The target is a bacterial reductase of the ArsC family.

Target sequence: MKLYGIPNCNTVKKARDWLTQHDIAVEFHDFKKHGLSNELAQHWLGQADWEALINRKGLTWRGLPDEVKQAVIDNASALPLMLEKTSVIKRPLLEKNGKLLHIGFDEAVYTELFKH

Starting nanobody: QVQLVESGGGLVQPGGSLRLSCAASGRIFNYNAMNWVRQPPGKGLEWVSGIDADGDVKVYADSVEGRFTIIRDNDKKMVYLQMTSLKTEDTAVYYCAKDDDSGFGPNFDFDSEGQGTQVTVSS

Predicted starting complex, target first:
């Protein structure tokens, strides 16, 4: 079980706290410390479209030059941006055995995911 | 938890300049995008400007773009708002606030905002 994000993000903290309260062990991957490999980013884009992965409402996206934003139109064009600016990626990402289970945190969704 | 203390407000004439400061405490300040928000008299909160954790990305509300500059110094754990060409409508209490930026909350987070600093633009 892996959880990807930034440790000081409130949504990531809520997810980690919920997992700890329910005795669910996870390996946490900190984007600021470890970055994001090309292979992992491509793996996520194989499971979710770039529009589900990139936060286009956030500060990092909104501050990009207009020509950069206009060039991101598909998974192939989104990939370099995700690698260069990991802060554009919605977080946390919950993954088990290579499968992306959920993007973000929702208590009801997490409850359903960890039920038999 | 990050605690924030705003300063640098005051009384200034229209067309004048002020530099607001936001001093942060906390070990993980450098991980957060930061925002300035303001509350004009008798009105709700209005977002003013934001800056990402590294200081590479800066965004501004339309009403202040070209007049205000957001700056951060991560070594000193400081955020600044350089205000120029001030107008009477810029009169407000100004707050700095941590940004969640996860894609699943509001664009900014008021859990750690300070007491604010008063800016009054008046003839």
């Amino acid at each position: 079980m892996k959880l990807y994000g930034i440790p000081n993000c409130n949504t990531v903290k809520k997810a980690r706290d919920w997992l700890t309260q329910h005795d669910i062990a996870v390996e946490f991957h900190d984007f600021k410390k470890h970055g994001l490999s090309n292979e992992l980013a491509q793996h996520w884009l194989g499971q979710a479209d770039w529009e589900a992965l990139i936060n286009r409402k956030g500060l990092t996206w909104r501050g990009l030059p207009d020509e950069v934003k206009q060039a991101v139109i598909d998974n192939a064009s989104a990939l370099p941006l995700m690698l260069e600016k990991t802060s554009v990626i919605k977080r946390p990402l919950l993954e088990k055995n290579g499968k992306l289970l959920h993007i973000g945190f929702d208590e009801a969704v997490y409850t359903e995911l960890f039920k038999h | 938890q990050v605690q924030l203390v705003e300063s640098g407000g005051g009384l200034v004439q229209p067309g004048g300049s002020l530099r607001l400061s936001c001093a942060a405490s906390g070990r993980i300040f450098n991980y957060n995008a930061m925002n300035w928000v303001r509350q004009p008299p008798g009105k709700g909160l209005e977002w003013v400007s934001g800056i990402d954790a590294d200081g590479d990305v800066k965004v501004y509300a339309d009403s202040v773009e070209g007049r205000f500059t957001i700056i951060r110094d991560n070594d000193k754990k400081m955020v600044y708002l350089q205000m120029t060409s001030l107008k009477t409508e810029d009169t407000a209490v100004y707050y700095c606030a941590k940004d969640d930026d996860s894609g699943f909350g509001p664009n900014f987070d008021f859990d750690s905002e300070g007491q604010g600093t008063q800016v009054t633009v008046s003839s």

The site spans helices and loops, including the target's Asn8 to Thr11, Asn55 to Gly63, and Lys90 and Arg91. Numbering runs sequentially along each chain, without an antibody scheme, and residues belong to the nanobody unless marked as the target's. Every structure and effect described here comes from computational prediction, not measurement. The starting nanobody is the first baseline, and any variant that improves on the baseline replaces it.

## Gly103 to Leu and Phe104 to His

Incorporating Gly103 to Leu and Phe104 to His is predicted to reduce affinity. In the baseline, Gly103 grazes target Asn55 and Lys90, while Phe104 rests against target Lys90, Ile103 and Gly104. The variant cannot be placed reliably on the target. Added bulk or a more polar ring could each be responsible.

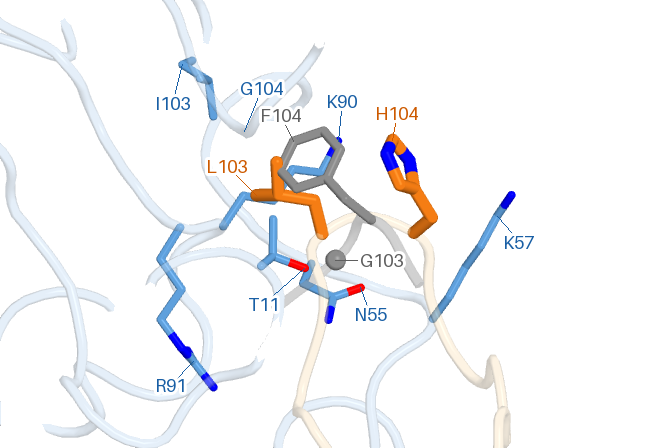
Gly103 to Leu and Phe104 to His overlaid on the baseline pose, with old side chains gray, new ones orange, and target residues, including Lys90 and Ile103, blue. Each close-up shows one of several predicted models, with close polar atoms joined by dashes; the discussion ignores those that don't recur across predictions.

## Pro106 to Leu

After Pro106 to Leu, the nanobody is expected to bind more loosely. The proline makes no lasting contact with the target, and the variant's pose is uncertain, so contacts offer no explanation. Proline's rigidity may help shape the loop.

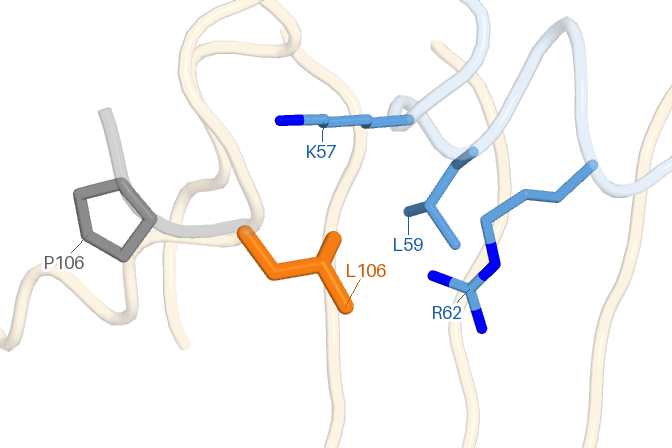
Pro106 to Leu, with target Lys57, Leu59 and Arg62.

## Asn32 to Ser and Ala53 to Arg

Asn32 to Ser and Ala53 to Arg, applied together, yield a looser predicted binder. Asn32 hydrogen-bonds to target Asn8, and Ala53 brushes target Lys32. The variant has no dependable pose. Serine may be too short for that bond, or arginine may repel the lysine.

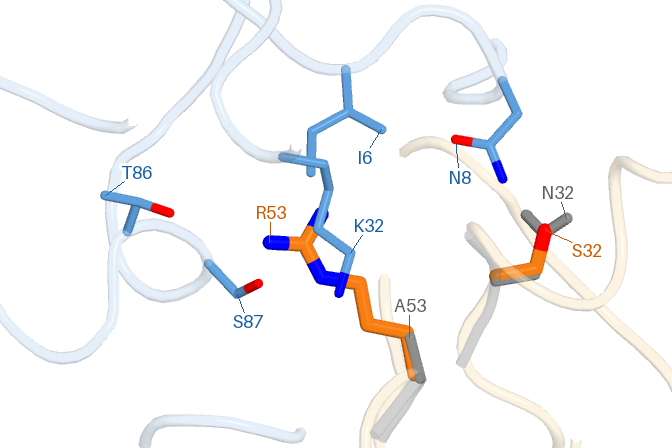
Asn32 to Ser and Ala53 to Arg on the baseline pose, with target Asn8 and Lys32.

## Asp99 to Asn

The Asp99 to Asn mutant is predicted to bind less avidly than the baseline. Asp99 only skims target Leu59, yet this modest change leaves the nanobody's placement in doubt. The contacts do not show why.

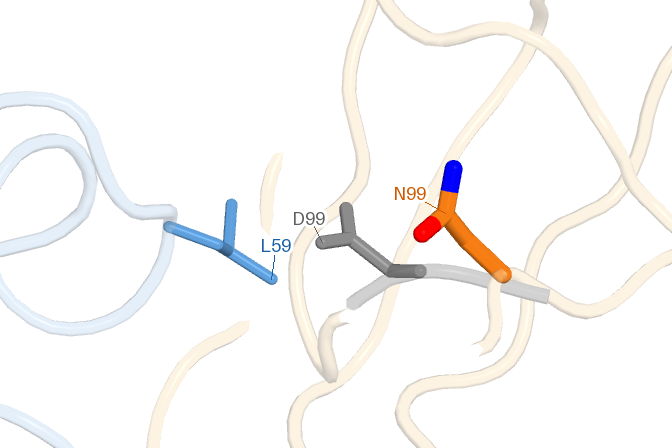
Asp99 to Asn, with target Leu59.

## Asp101 to Glu

Asp101 to Glu probably improves binding, according to the prediction. Both acids hydrogen-bond to target Thr60 and the backbone of target Leu59. Glutamate also reaches the backbone of target Thr60, and its own backbone switches partner from target Arg91 to target Asn55. Elsewhere, Ala33 settles against target Leu59, and Asp100 loses a bond to the backbone of target Thr11. The extra carbon may give a better reach in this setting. This variant becomes the baseline.

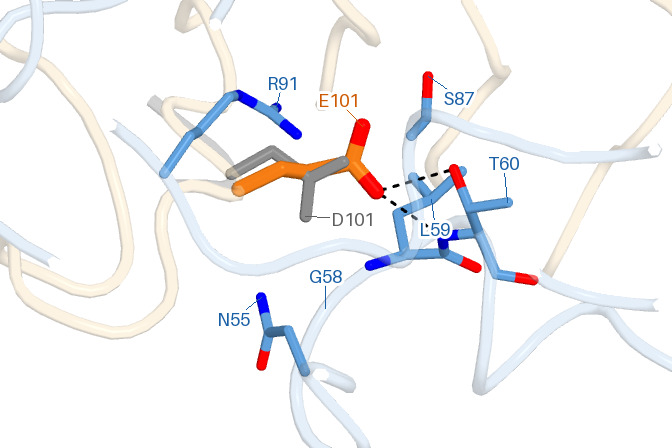
Asp101 to Glu, with target Asn55, Leu59, Thr60 and Arg91.

## Glu101 to Ile

If Glu101 is mutated to Ile, binding is expected to be far poorer. No reliable pose emerges. Isoleucine's branched hydrocarbon cannot accept the hydrogen bonds that glutamate takes from target Leu59 and Thr60, a plausible cause of the loss.

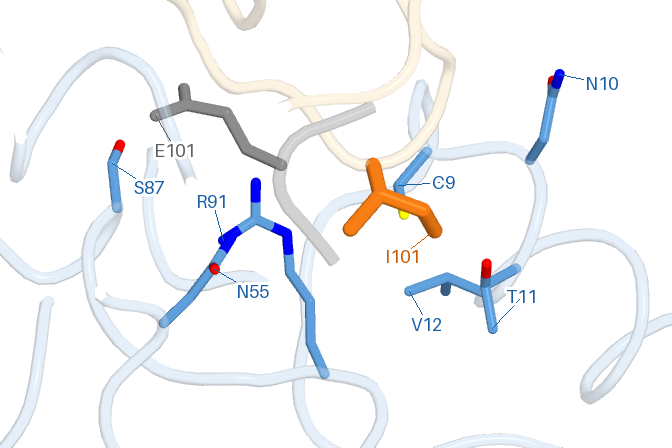
Glu101 to Ile on the baseline pose, with target Thr11, Asn55 and Arg91.

## Asp100 to Gln

Incorporating Asp100 to Gln is predicted to reduce affinity sharply. Asp100 nestles against target Cys9 and Asn10, and hydrogen-bonds to target Thr11 and the backbone of target Asn10. Its own backbone bonds to target Arg91. Glutamine, which gives no convincing complex, is longer and neutral and may fit this polar niche badly.

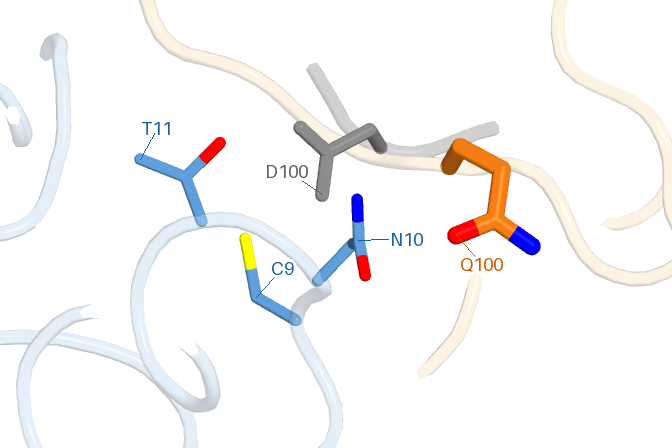
Asp100 to Gln, with target Cys9, Asn10 and Thr11.

## Asp100 to Leu

After Asp100 to Leu, the modelled nanobody binds much more loosely. Its pose is unresolved. Leucine branches like aspartate but cannot hydrogen-bond to target Asn10 or Thr11 through its side chain, suggesting that shape alone is insufficient.

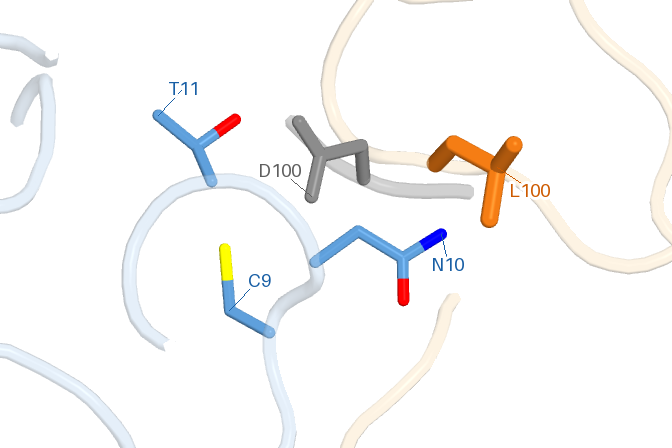
Asp100 to Leu, with target Cys9, Asn10 and Thr11.

## Asp99 to Tyr

Asp99 to Tyr yields a binder computed to be about equivalent to the baseline. Aspartate lightly touches target Leu59 and Arg62, whereas tyrosine hydrogen-bonds to target Asn55 and lies against target Lys57 and Gly58. The pose shifts, bringing Tyr31 onto target Cys9 and Asn10, but Asp100 loses bonds to target Asn10 and Arg91, and Val57 leaves target Gly63. Gains and losses appear to cancel, and Asp99 stays.

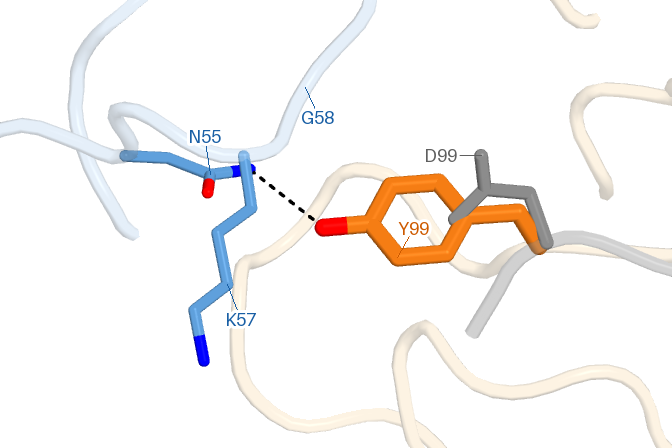
Asp99 to Tyr, with the baseline overlaid on the new pose beside target Asn55, Lys57 and Gly58.

## Asp100 to Thr

The Asp100 to Thr mutant is expected to bind far less avidly than the baseline. It finds no trustworthy pose. Although small and polar, threonine fares like glutamine and leucine, suggesting that target Asn10 and Thr11 favor a carboxylate partner.

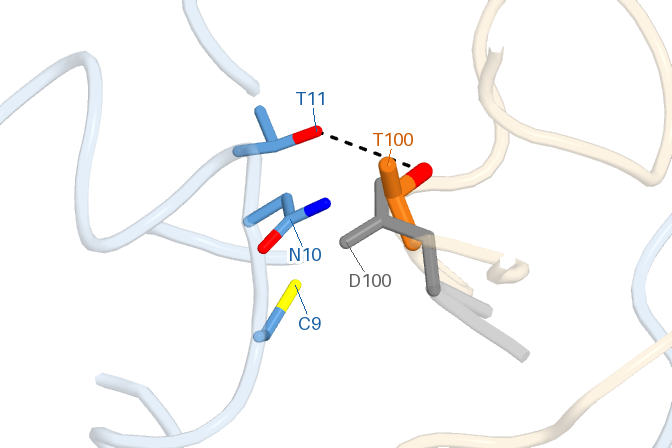
Asp100 to Thr, with target Cys9, Asn10 and Thr11.

## Gly50 to Trp

Gly50 to Trp severely impairs predicted binding. Gly50 just reaches target Leu59, and the variant cannot be positioned with confidence. There is probably too little room for an indole ring where glycine has only a hydrogen.

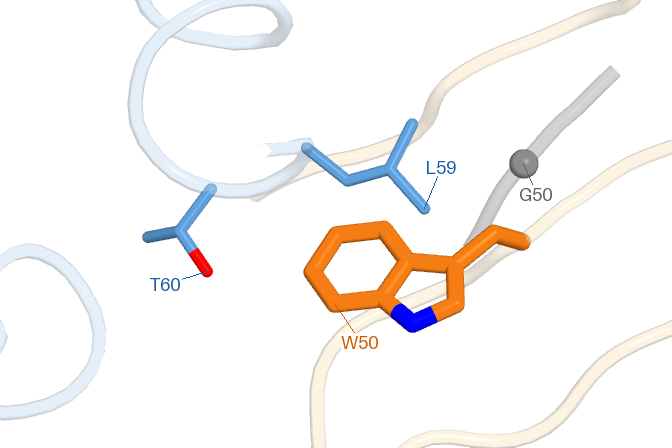
Gly50 to Trp, with target Leu59 and Thr60.

## Glu101 to Tyr

If Glu101 is mutated to Tyr, binding is predicted to be much poorer. The complex becomes ill-defined. Tyrosine can hydrogen-bond, but its bulky, neutral ring presumably cannot reproduce an acid's fit against target Leu59 and Thr60.

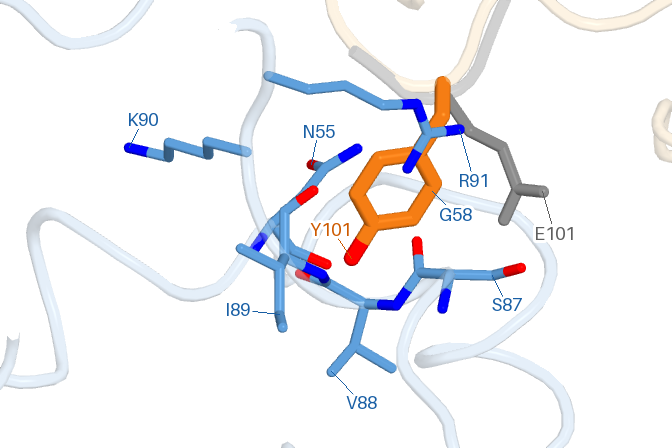
Glu101 to Tyr on the baseline pose, with target Asn55, Ser87 and Arg91.

## Lys98 to His

Incorporating Lys98 to His is predicted to boost affinity. Lysine hydrogen-bonds to the backbone of target Asn8, while histidine has no consistent target partner. As the pose shifts, Tyr31 meets target Cys9 and Asn10, forming a backbone-to-backbone bond with the latter. Ala33 leaves target Leu59, and Val57 leaves target Gly63. The benefit seems indirect, though Tyr31 gains the same contacts with Asp99 to Tyr for no net improvement. His98 joins the baseline.

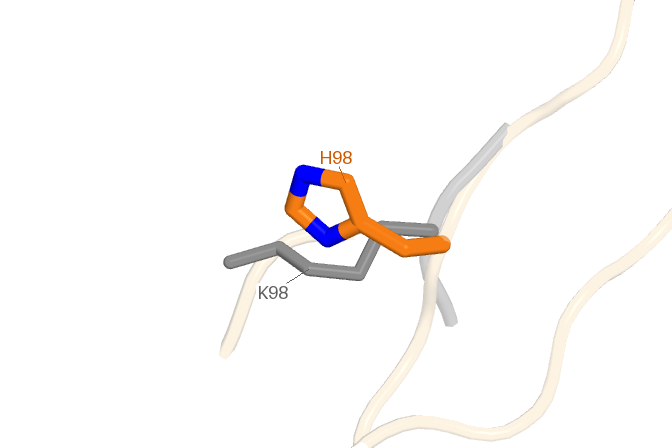
Lys98 to His, with the previous baseline overlaid on the new pose and no target residue near enough to draw.

## Ile51 to Trp and Phe108 to Gln

After Ile51 to Trp and Phe108 to Gln, the nanobody is expected to bind tighter. Either residue at position 51 only grazes target Leu59. Phe108 leans on target Arg62, whereas Gln108 brushes target Asn55 and Lys57. Phe110 now lies against that arginine, and Trp47 against target Leu59, although Asp62 approaches the like-charged target Asp66. The new packing may outweigh the repulsion, but this variant cannot separate the two mutations. Both enter the baseline.

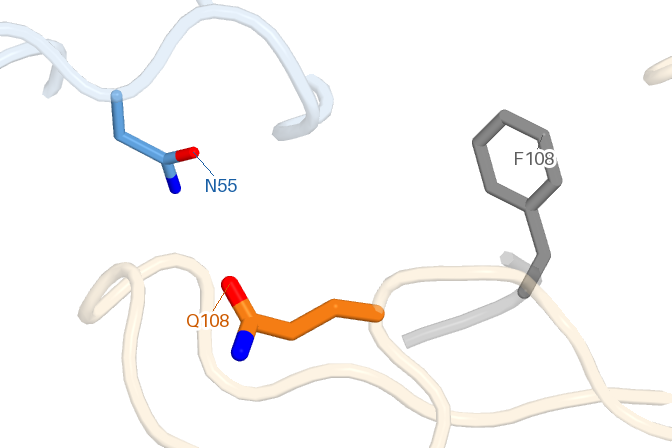
Phe108 to Gln, with the previous baseline overlaid on the new pose beside target Asn55.

## Ser102 to Asp

Ser102 to Asp, applied to this baseline, yields a far looser predicted binder. Serine fits against target Thr11 and Arg91, hydrogen-bonding to the threonine and pairing backbones with the arginine. Aspartate gives no secure pose despite that nearby positive charge. It may be too large, or unfavorable directly after two other acids.

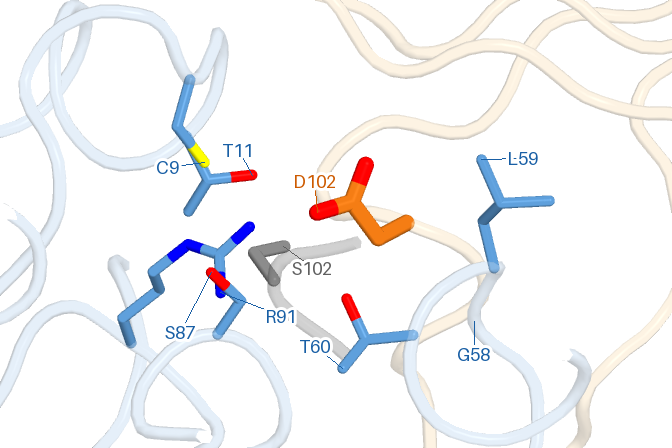
Ser102 to Asp on the baseline pose, with target Thr11 and Arg91.

## Trp51 to Ile

The Trp51 to Ile mutant is predicted to bind far less avidly than the baseline. Contact with target Leu59 stays marginal, but Trp47 comes off that leucine, and Asp56 loses its salt bridge to target Lys32. Asp62 also moves away from target Asp66. This reversal isolates Trp51 as important when Gln108 is present, perhaps because it positions neighboring residues.

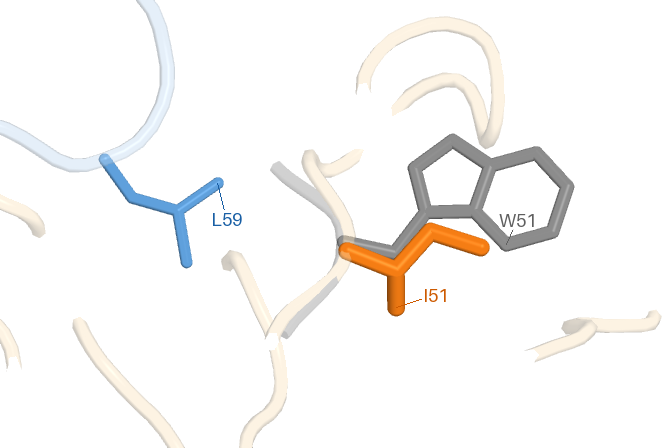
Trp51 to Ile, with the baseline overlaid on the new pose beside target Leu59.

## Tyr31 to Trp and Phe104 to Trp

Tyr31 to Trp with Phe104 to Trp probably impairs binding, as modelled. Trp31 keeps tyrosine's contacts with target Asn8, Cys9, Asn10 and Lys13. Trp104 leaves target Lys90, retains target Ile103 and Gly104, and adds target Thr11, His102 and Phe105, hydrogen-bonding to the backbone of the last. The wider footprint does not explain the decline, and neither mutation can be singled out.

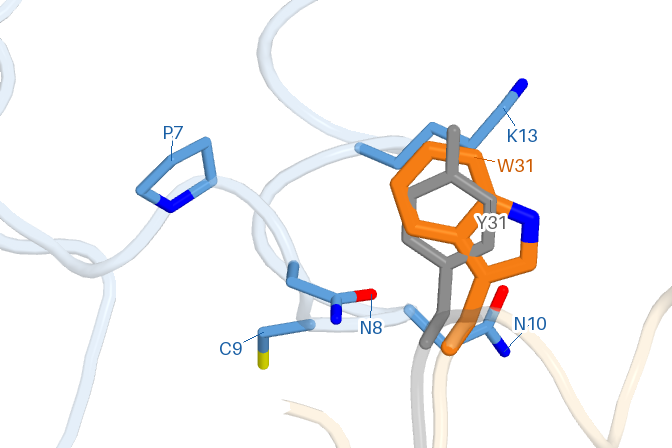
Tyr31 to Trp, with target Asn8, Cys9, Asn10 and Lys13.

## Gly103 to Ala

If Gly103 is mutated to Ala, binding is expected to be far poorer. Glycine scarcely meets target Asn55 and Lys90, yet one added methyl group leaves the pose uncertain. Tight space or a backbone turn suited to glycine would fit both this result and the earlier variant containing Leu103.

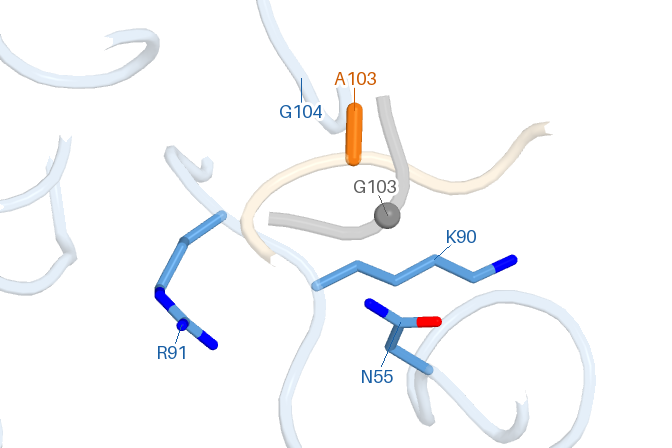
Gly103 to Ala, with target Asn55, Lys90 and Arg91.

## Glu101 to Asp

Incorporating Glu101 to Asp is predicted to leave affinity about unchanged. Aspartate still rests on target Leu59 and bonds through its backbone to target Asn55 and Arg91, but lacks glutamate's hydrogen bonds to target Leu59 and Thr60. Glutamate's earlier advantage therefore seems to depend on the surrounding sequence. Glu101 stays.

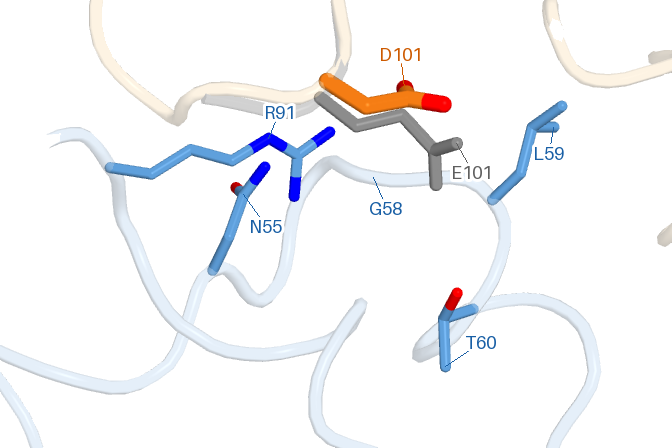
Glu101 to Asp, with target Asn55, Leu59, Thr60 and Arg91.

## What the predictions favor

The best design carries Ile51 to Trp, Lys98 to His, Asp101 to Glu and Phe108 to Gln. Its interface is modelled with confidence, and its predicted binding is far better than the starting nanobody's.

Final sequence: QVQLVESGGGLVQPGGSLRLSCAASGRIFNYNAMNWVRQPPGKGLEWVSGWDADGDVKVYADSVEGRFTIIRDNDKKMVYLQMTSLKTEDTAVYYCAHDDESGFGPNQDFDSEGQGTQVTVSS

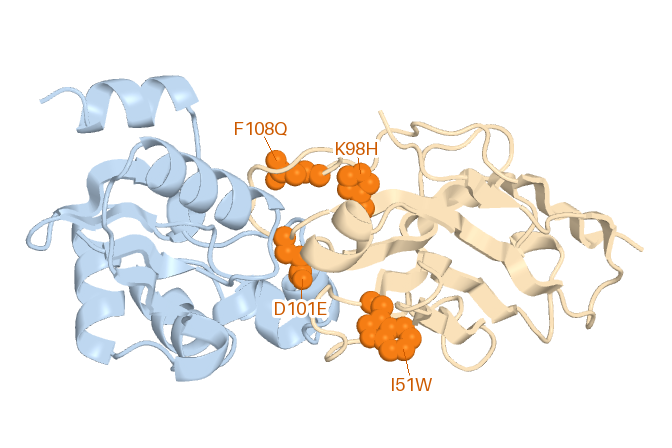
The final complex, with the target pale blue, the nanobody pale orange and side chains that differ from the start as orange spheres.

The predictions favor a compact, acidic loop at the center of the interface. Position 100 prefers aspartate against target Cys9 to Thr11, and position 101 takes either acid beside target Leu59. A small serine at 102 fits target Thr11 and Arg91, followed by glycine at 103.

Aromatic residues surround this core: Tyr31 by target Asn8 to Asn10, Phe104 on target Lys90 and Ile103, Trp47 on target Leu59, and Phe110 on target Arg62. Asp52, Asp54 and Asp56 form salt bridges with target Lys32, as Asp109 does with target Lys57. Trp51, His98 and Pro106 are favored despite little direct contact, probably for their effect on the nanobody's shape.

The predictions argue against neutral replacements at 100 or 101, another acid at 102, added bulk at Gly50 or Gly103, asparagine at 99, and enlarging both Tyr31 and Phe104 to tryptophan.